Designing an antibody Fv against a PAAR domain-containing protein

An isoleucine sits between a proline and a histidine in a loop of the target, a PAAR domain-containing protein from Pseudomonadota. That loop, a second histidine and a stretch bearing two arginines form the site considered here. Nothing is measured in a lab: every structure and outcome is a computed prediction.

Target sequence: MKVPACLGDPTSHGGKIITASSSYVFHSRKAAVLDDLVSCPIHGDNPIVESGDGFSDEGRSLVVSGCRSRCGAVVLPGDAGVTIR

Starting design: VH: DVQLQESGPSLVKPSQTLSLTCSVTGDSITSSAWSWIRKFPGNRLEYMGYVASDGTTDYNPSLKSRISITRDTSKNQYYLDLNSVTTEDTATYYCANLNKNYWGQGTLVTVSA VL: DIVLTQSPATLSVTPGNSVSLSCRASQSVLDVLHWYQQKSHESPRLLIKYASERMSGIPSRFSGSGSGTDFTLSINSVETEDFGMYFCQQSFELPLTFGGGTKLEIK

Structure prediction before any mutation:
Amino acid sequence: MKVPACLGDPTSHGGKIITASSSYVFHSRKAAVLDDLVSCPIHGDNPIVESGDGFSDEGRSLVVSGCRSRCGAVVLPGDAGVTIR
Amino acid sequence: DVQLQESGPSLVKPSQTLSLTCSVTGDSITSSAWSWIRKFPGNRLEYMGYVASDGTTDYNPSLKSRISITRDTSKNQYYLDLNSVTTEDTATYYCANLNKNYWGQGTLVTVSA
Amino acid sequence: DIVLTQSPATLSVTPGNSVSLSCRASQSVLDVLHWYQQKSHESPRLLIKYASERMSGIPSRFSGSGSGTDFTLSINSVETEDFGMYFCQQSFELPLTFGGGTKLEIK
């Protein structure tokens, strides 16, 4: 099962999720949906263009770890993995 | 009007540390990430690394522990240190902001005994 | 590391003719491939980002195409100011890598 991606989660390009437009909160951080933004040191802010299947917030699919942004960055799990099973 | 200017020695002896400064005017170095890129004789370009707005760094694994990129936000400058250089480190060194497409003019550094 | 192979290494052309420059990636980079021009004694100049997005101020005679592993920079009706080096660069995956370049020279 894929982990929901939340505000502040890192990316493989050294950036992080900087917007999270869903109503879901995991460990006090909002979950991101398709078209939410990541920052990128290389490419600047750009949208997440992939999302998970099967879980949505008002018609917008939640982003999960492993999803990519426009610049090709992969969303990585946040530090909350120590407390999540 | 943003300008990047490389400065430092043009000649470095083998085994020494190559140290360069990039001076940035017209933008703040804390506003985004800033990179070093070099061009070898024969026109091969190599990404060296960056320092990001929050001060974190990324380095090309090919340079391993030889590279350090630092900054001084009060001077609006960032720096390259490349340790234990050899003649193979002879190149033109550029500072750049790839996100905003800013480039310095480049500075040739020759490594020679 | 992702290797970018540019061909040909040198391309001789009479001004007014059109040319195509090739860049092949060792693995898919999606469309996260950019084209730079570098003239003698100058810094690299970004022409095309994301395979096909021409930068502001770049003449319309420059265009890019491709995705995955095969990319092309096209220059329609080459002008004398276009001579110099052309590099492709991928930023899909760190470390960033550049192609070996194509030299465009007058025939």
């Amino acid at each position: 099962m894929k982990v929901p991606a939340c505000l502040g989660d890192p990316t493989s390009h050294g950036g992080k999720i900087i917007t999270a437009s869903s109503s879901y909160v995991f460990h006090s951080r909002k979950a991101a949906v398709l078209d939410d933004l990541v920052s990128c040191p290389i490419h600047g802010d750009n949208p997440i263009v992939e999302s998970g299947d099967g879980f949505s917030d008002e018609g917008r699919s939640l982003v999960v770890s492993g999803c990519r942004s426009r610049c090709g960055a992969v969303v990585l799990p946040g530090d909350a993995g120590v407390t999540i099973r | 009007d943003v300008q990047l200017q490389e400065s430092g020695p043009s000649l470095v002896k083998p085994s020494q540390t190559l140290s360069l400064t990039c001076s940035v005017t017209g933008d703040s170095i804390t506003s985004s990430a800033w990179s070093w890129i070099r061009k070898f004789p024969g026109n091969r370009l190599e990404y060296m690394g960056y320092v990001a707005s929050d001060g974190t760094t990324d380095y090309n694994p090919s340079l391993k522990s030889r590279i350090s990129i630092t900054r001084d936000t009060s001077k609006n400058q960032y720096y390259l240190d490349l340790n234990s250089v050899t003649t193979e480190d002879t190149a033109t060194y550029y500072c750049a902001n790839l996100n905003k497409n800013y480039w310095g003019q480049g500075t040739l550094v020759t490594v020679s005994a | 590391d992702i290797v970018l192979t540019q061909s040909p290494a040198t391309l001789s052309v009479t001004p007014g003719n059109s040319v195509s420059l090739s860049c092949r990636a060792s693995q898919s980079v999606l469309d996260v491939l950019h084209w730079y021009q570098q003239k003698s004694h100058e810094s690299p100049r970004l022409l095309i980002k994301y395979a096909s997005e021409r930068m502001s101020g770049i003449p319309s005679r420059f265009s890019g195409s491709g995705s995955g592993t095969d990319f092309t920079l096209s220059i329609n009706s080459v002008e004398t100011e276009d001579f110099g080096m052309y590099f492709c660069q991928q930023s899909f995956e760190l470390p960033l890598t550049f192609g070996g370049g194509t030299k465009l020279e007058i025939k």

Antibody residues are marked HC (heavy chain) or LC (light chain), and unmarked residues belong to the target. Numbering runs sequentially along each chain. Each trial modifies the best design so far and is compared with it.

Trial 1. LC Leu96, in CDR-L3, rests against the target's Ile42. Hypothetically, would LC Leu96 to Ile make binding worse or better? Better, the prediction says, and the substitution is kept. The isoleucine meets the same partner. Since both side chains are hydrophobic and equal in size, the gain may come from branching that fits Ile42 more snugly.

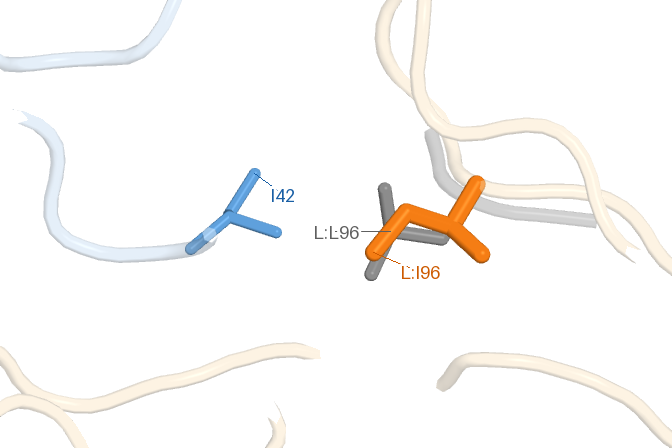
LC Leu96 to Ile beside Ile42, with the old side chain gray, the new one orange and the target blue. Dashes in these pictures mark polar contacts in a single prediction; the discussion ignores those that don't recur across predictions.

Trial 2. HC Leu98, in CDR-H3, only grazes Ile42. Is HC Leu98 to Lys expected to enhance or reduce affinity? It is expected to reduce it sharply, and is dropped. The complex can no longer be modelled with confidence. Leucine's light contact does not explain so large an effect, though a charge here might disturb the loop's own packing.

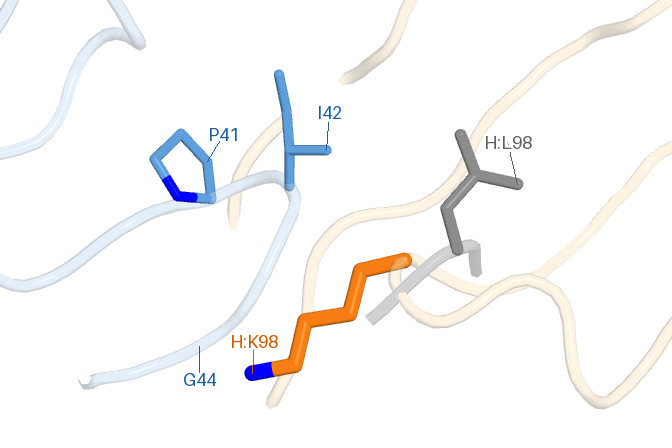
HC Leu98 to Lys, with Pro41, Ile42 and Gly44 of the target.

Trial 3. LC His34, at the end of CDR-L1, brushes His43. Does LC His34 to Asp at least match the best design so far? Yes, it surpasses it in predicted binding and is carried forward. The aspartate makes no lasting target contact, and LC Ser91 stops packing against His43 while still hydrogen bonding to it. A smaller, acidic neighbor may suit His43, but the contacts do not show why.

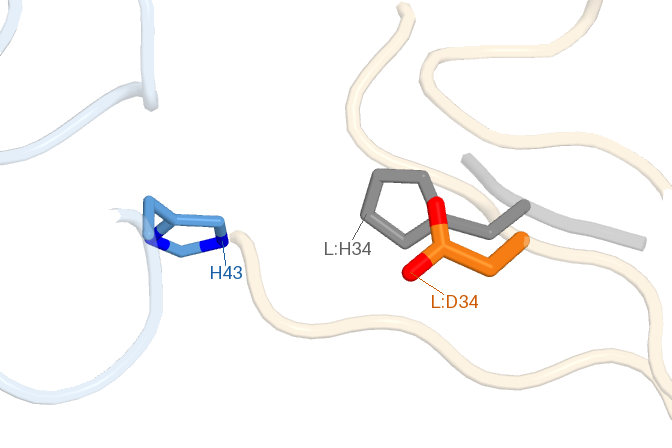
LC His34 to Asp, with the target's His43.

Trial 4. LC Ser91, in CDR-L3, now hydrogen bonds to His43 and, through its backbone, to His13. Is predicted binding lost with LC Ser91 to Pro? Yes, it declines, so serine stays. Proline leans on His43 but makes neither bond. It has no hydroxyl and constrains the backbone, which probably leaves both histidines less well held.

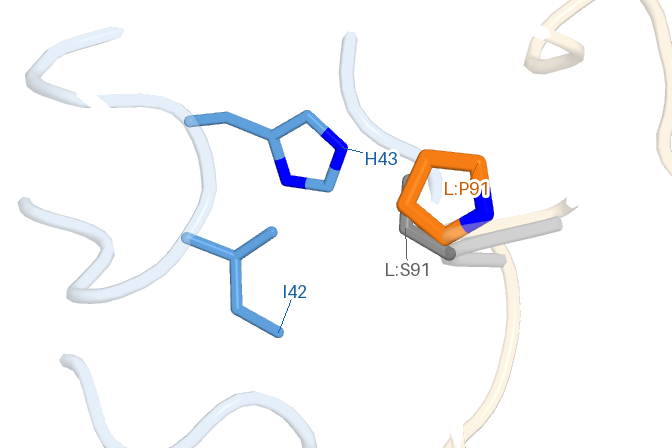
LC Ser91 to Pro, with Ile42 and His43 of the target.

Trial 5. LC Val32, in CDR-L1, lies against Cys71. Is LC Val32 to Ile tolerated without loss of affinity? Yes, predicted affinity is about the same, and valine is retained. Isoleucine keeps the Cys71 contact, so there seems to be room for an extra carbon but little to gain from it.

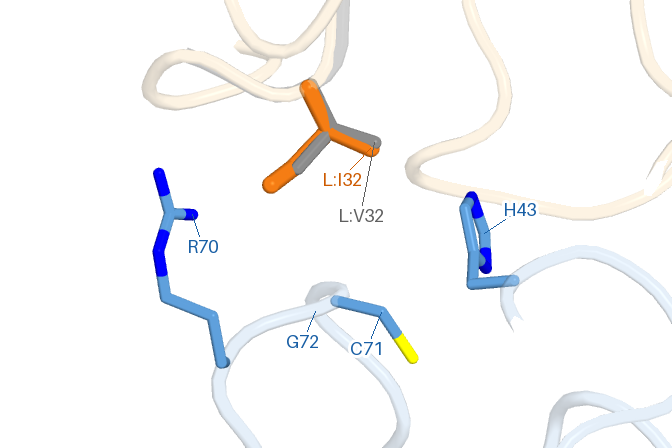
LC Val32 to Ile, with His43, Arg70, Cys71 and Gly72 of the target.

Trial 6. LC Tyr50, in CDR-L2, covers Arg70 and Cys71. LC Leu94 touches His13 and Ile42, and LC Ile96 also meets Ile42. Do LC Tyr50 to Arg, LC Leu94 to Ile and LC Ile96 to Ser together give a gain, a loss or neither? A large predicted loss, with no reliable binding arrangement, and all are discarded. A positive charge near Arg70 and less hydrophobic cover for Ile42 are plausible causes that this trial cannot separate.

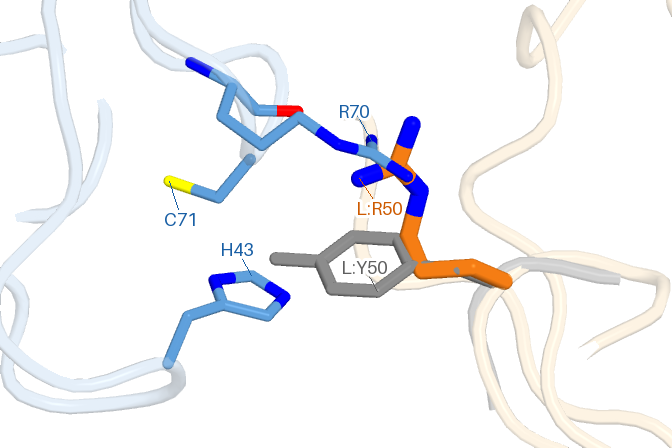
LC Tyr50 to Arg, laid onto the earlier design's pose, with the target's His43, Arg70 and Cys71.

Trial 7. HC Asn99, in CDR-H3, forms a backbone-to-backbone hydrogen bond with Ile42 and also bonds to the Gly44 backbone. HC Leu98 skims Ile42, and LC Ser91 bonds to both histidines. Would HC Leu98 to Glu, HC Asn99 to Arg and LC Ser91 to Pro make binding worse or better? Far worse, as modelled, and none is kept. The variant cannot be placed confidently. The proline was unfavorable alone, and the new charges may compound that.

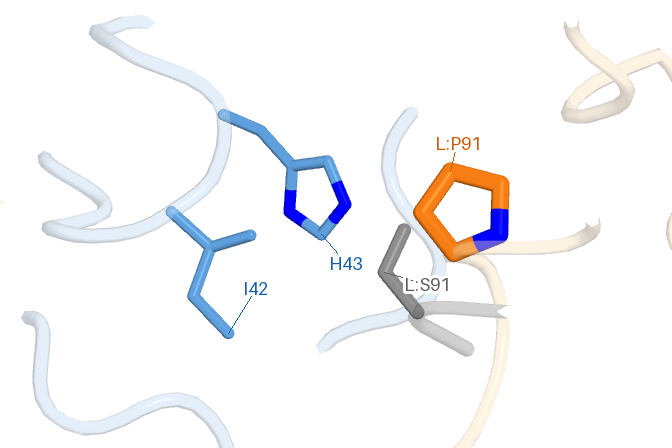
LC Ser91 to Pro in this variant, with the target's Ile42 and His43.

Trial 8. LC Phe92, in CDR-L3, lies against Arg68 and Gly72 and bonds to His13 through its backbone. HC Asn99 still bonds to Ile42 and Gly44, and LC Ser91 to the histidines. Are HC Asn99 to Gln, LC Ser91 to Thr and LC Phe92 to Ala expected to enhance or reduce affinity? They are expected to enhance it, and all go forward. Glutamine keeps the Ile42 bond and settles against His43 and Gly44, giving up the Gly44 bond. Threonine keeps both histidine bonds and adds contact with Ile42. Alanine retains only the His13 bond. Closer packing around Ile42 and His43 may outweigh the lost ring, but no single substitution can be credited.

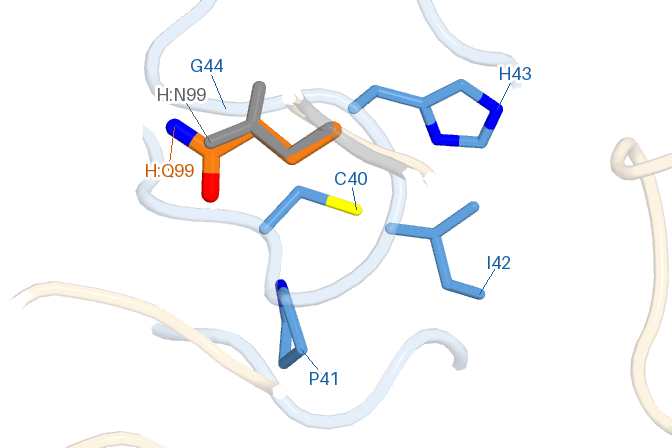
HC Asn99 to Gln, with the target's Cys40 through Gly44.

Trial 9. HC Asn101, in CDR-H3, has no persistent contact with the target. Is HC Asn101 to Gly at least as good as the best design so far? No, its predicted binding falls short, and asparagine stays. Glycine makes no contact either, but HC Gln99 loses its Ile42 bond and its Gly44 contact, while HC Tyr50 in CDR-H2 gains contact with Ile42. Glycine's flexibility may loosen the loop that positions HC Gln99.

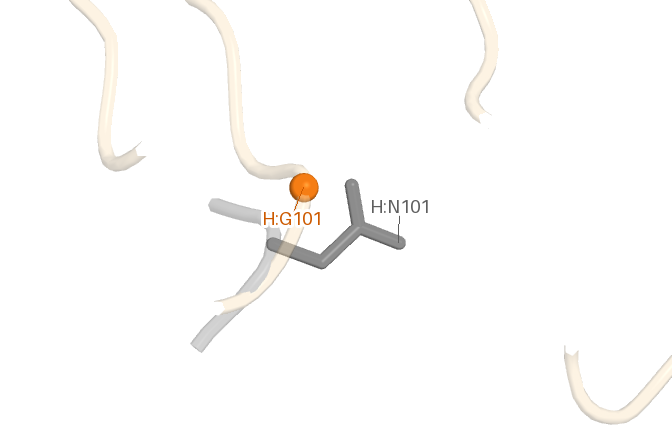
HC Asn101 to Gly, with no target residue near enough to be drawn.

Trial 10. LC Thr91 touches Ile42 and bonds to His13 and His43. Is binding lost with LC Thr91 to Tyr? Yes, predicted binding drops steeply, and the substitution is rejected. No dependable model of the complex emerges. Tyrosine also has a hydroxyl, but carries it on a long ring that probably cannot fit where serine and threonine do.

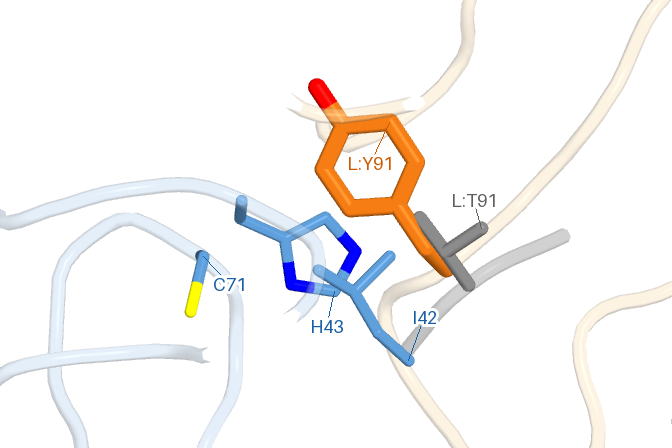
LC Thr91 to Tyr, with Ile42, His43 and Cys71 of the target.

Trial 11. LC Asp31, in CDR-L1, forms a salt bridge with Arg70. LC Tyr50 covers Arg70 and Cys71, and the LC Ala92 backbone bonds to His13. Are LC Asp31 to Ala, LC Tyr50 to Phe and LC Ala92 to Val tolerated together? No, much predicted affinity is lost, and none is adopted. The salt bridge disappears, and phenylalanine meets His43 and Cys71 but not Arg70. Valine keeps the His13 bond and reaches Gly72. The weaker hold on Arg70 is a likely cause, though the effects are not separated.

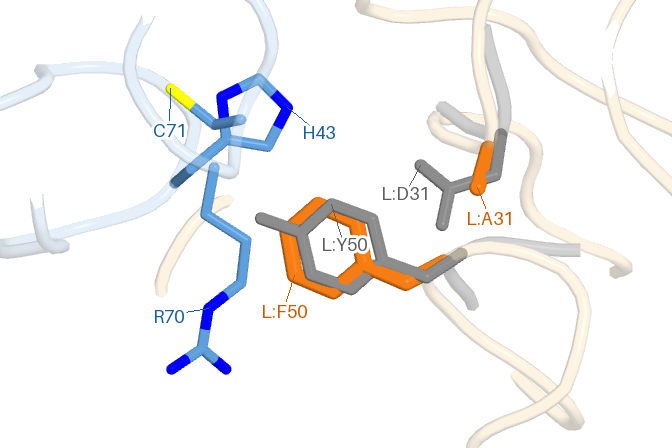
LC Tyr50 to Phe and LC Asp31 to Ala, with the target's His43, Arg70 and Cys71.

Trial 12. LC Ala92 engages the target only through its backbone bond to His13. Is LC Ala92 to Ser a gain, a loss or neutral for predicted binding? Neutral, so alanine remains. Serine preserves the bond and adds no contact, as one might expect when the main chain does the work.

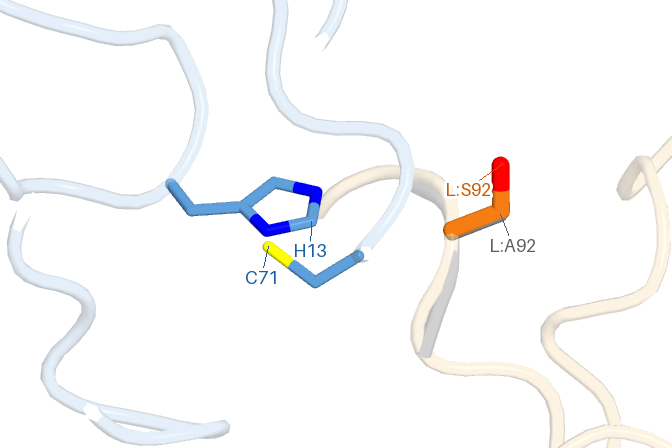
LC Ala92 to Ser, with His13 and Cys71 of the target.

Trial 13. LC Val32 meets Cys71, LC Thr91 holds both histidines and Ile42, and LC Ile96 rests on Ile42. Would LC Val32 to Ile, LC Thr91 to Lys and LC Ile96 to Arg make binding worse or better? Far worse, by prediction, and the set is dropped. The antibody docks differently: its isoleucine meets the target's Leu34 and Val49, its lysine forms a salt bridge with Asp35, and its arginine bonds to that residue's backbone. LC Val32 to Ile was neutral earlier, so the long, charged side chains facing Ile42 are the likelier cause.

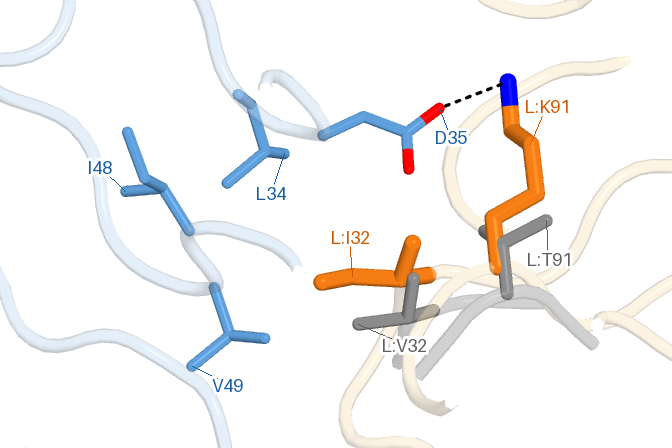
LC Thr91 to Lys and LC Val32 to Ile, with the old binder laid onto the variant's pose beside the target's Leu34, Asp35, Ile48 and Val49.

Trial 14. LC Tyr50 lies across Arg70 and Cys71. Is LC Tyr50 to Leu expected to enhance or reduce affinity? It is expected to reduce it greatly, and tyrosine stays. Leucine only grazes Arg70 and misses Cys71, although HC Tyr50 picks up contact with Ile42. Hydrophobicity alone seems insufficient here. Tyrosine's broad ring and polar tip probably suit an arginine neighbor better.

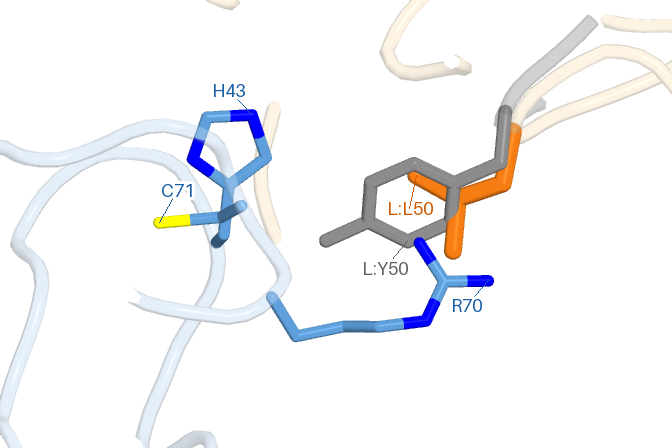
LC Tyr50 to Leu, with His43, Arg70 and Cys71 of the target.

Trial 15. LC Asp31 pairs with Arg70, LC Ala92 bonds to His13, and LC Ile96 touches Ile42. Does combining LC Asp31 to Gln, LC Ala92 to Asn and LC Ile96 to Leu at least match the best design so far? No, it falls far short in predicted binding and is set aside. Asparagine and leucine keep the existing contacts, and LC Thr91 gains a backbone bond to His43, but uncharged glutamine loses Arg70. The missing salt bridge and the reversal of trial 1 may both contribute.

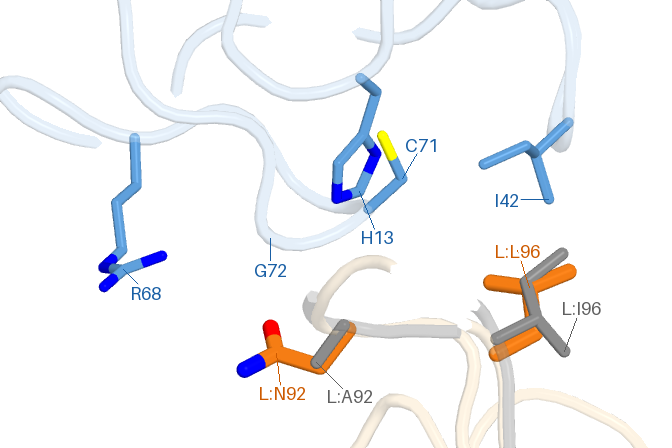
LC Ala92 to Asn and LC Ile96 to Leu, with the target's His13, Ile42, Arg68, Cys71 and Gly72.

Trial 16. LC Leu94, in CDR-L3, touches His13 and Ile42. Is predicted binding lost with LC Leu94 to Lys? No, it is preserved, but without a gain leucine is kept. Lysine stays against His13 and leaves Ile42. HC Tyr50 loses its bond to the His13 backbone, while LC Leu30 gains contact with Arg68. These shifts may roughly cancel.

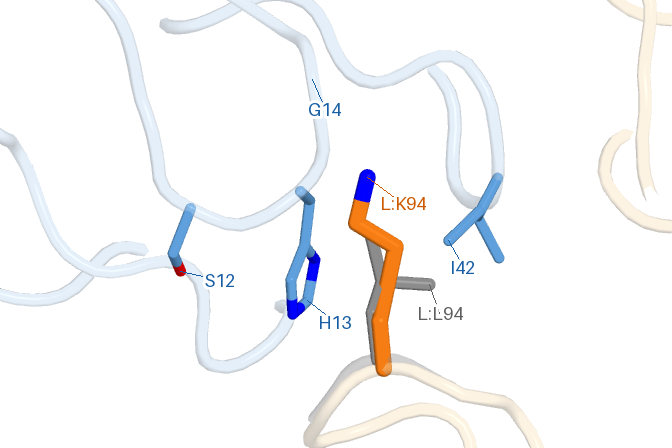
LC Leu94 to Lys, with Ser12, His13, Gly14 and Ile42 of the target.

The best design overall comes from trial 8. It carries HC Asn99 to Gln, LC His34 to Asp, LC Ser91 to Thr, LC Phe92 to Ala and LC Leu96 to Ile. It is predicted to bind far better than the starting design, with a confidently modelled interface.

Final design: VH: DVQLQESGPSLVKPSQTLSLTCSVTGDSITSSAWSWIRKFPGNRLEYMGYVASDGTTDYNPSLKSRISITRDTSKNQYYLDLNSVTTEDTATYYCANLQKNYWGQGTLVTVSA VL: DIVLTQSPATLSVTPGNSVSLSCRASQSVLDVLDWYQQKSHESPRLLIKYASERMSGIPSRFSGSGSGTDFTLSINSVETEDFGMYFCQQTAELPITFGGGTKLEIK

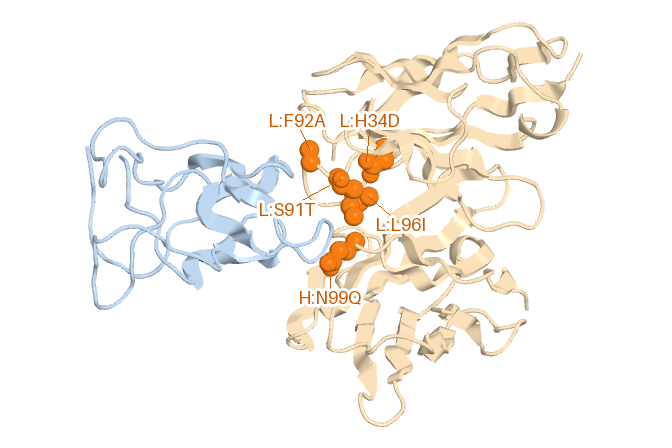
The final complex, with the target pale blue, the binder pale orange and side chains that differ from the start as orange spheres.

For this target, the predictions favor hydrophobic cover for Ile42, with isoleucine preferred to leucine at LC 96, and a small hydroxyl side chain at LC 91 to bond with His43. Alanine or serine suffices at LC 92, whose backbone holds His13, and LC 94 accepts leucine or lysine. In the favored model, HC Gln99 follows the loop from Ile42 to Gly44, HC Ala33 and HC Tyr50 meet Pro41, and aspartate replaces histidine at LC 34.

Around Arg70 and Cys71, the predictions favor tyrosine at LC 50, valine or isoleucine at LC 32, and keeping the salt bridges from LC Asp31 and LC Glu53, although neither acid is tested alone. They weigh against proline or bulk at LC 91, leucine at LC 50, charge at HC 98 and glycine at HC 101. On evidence from combined substitutions only, they also disfavor polar or charged side chains at LC 96.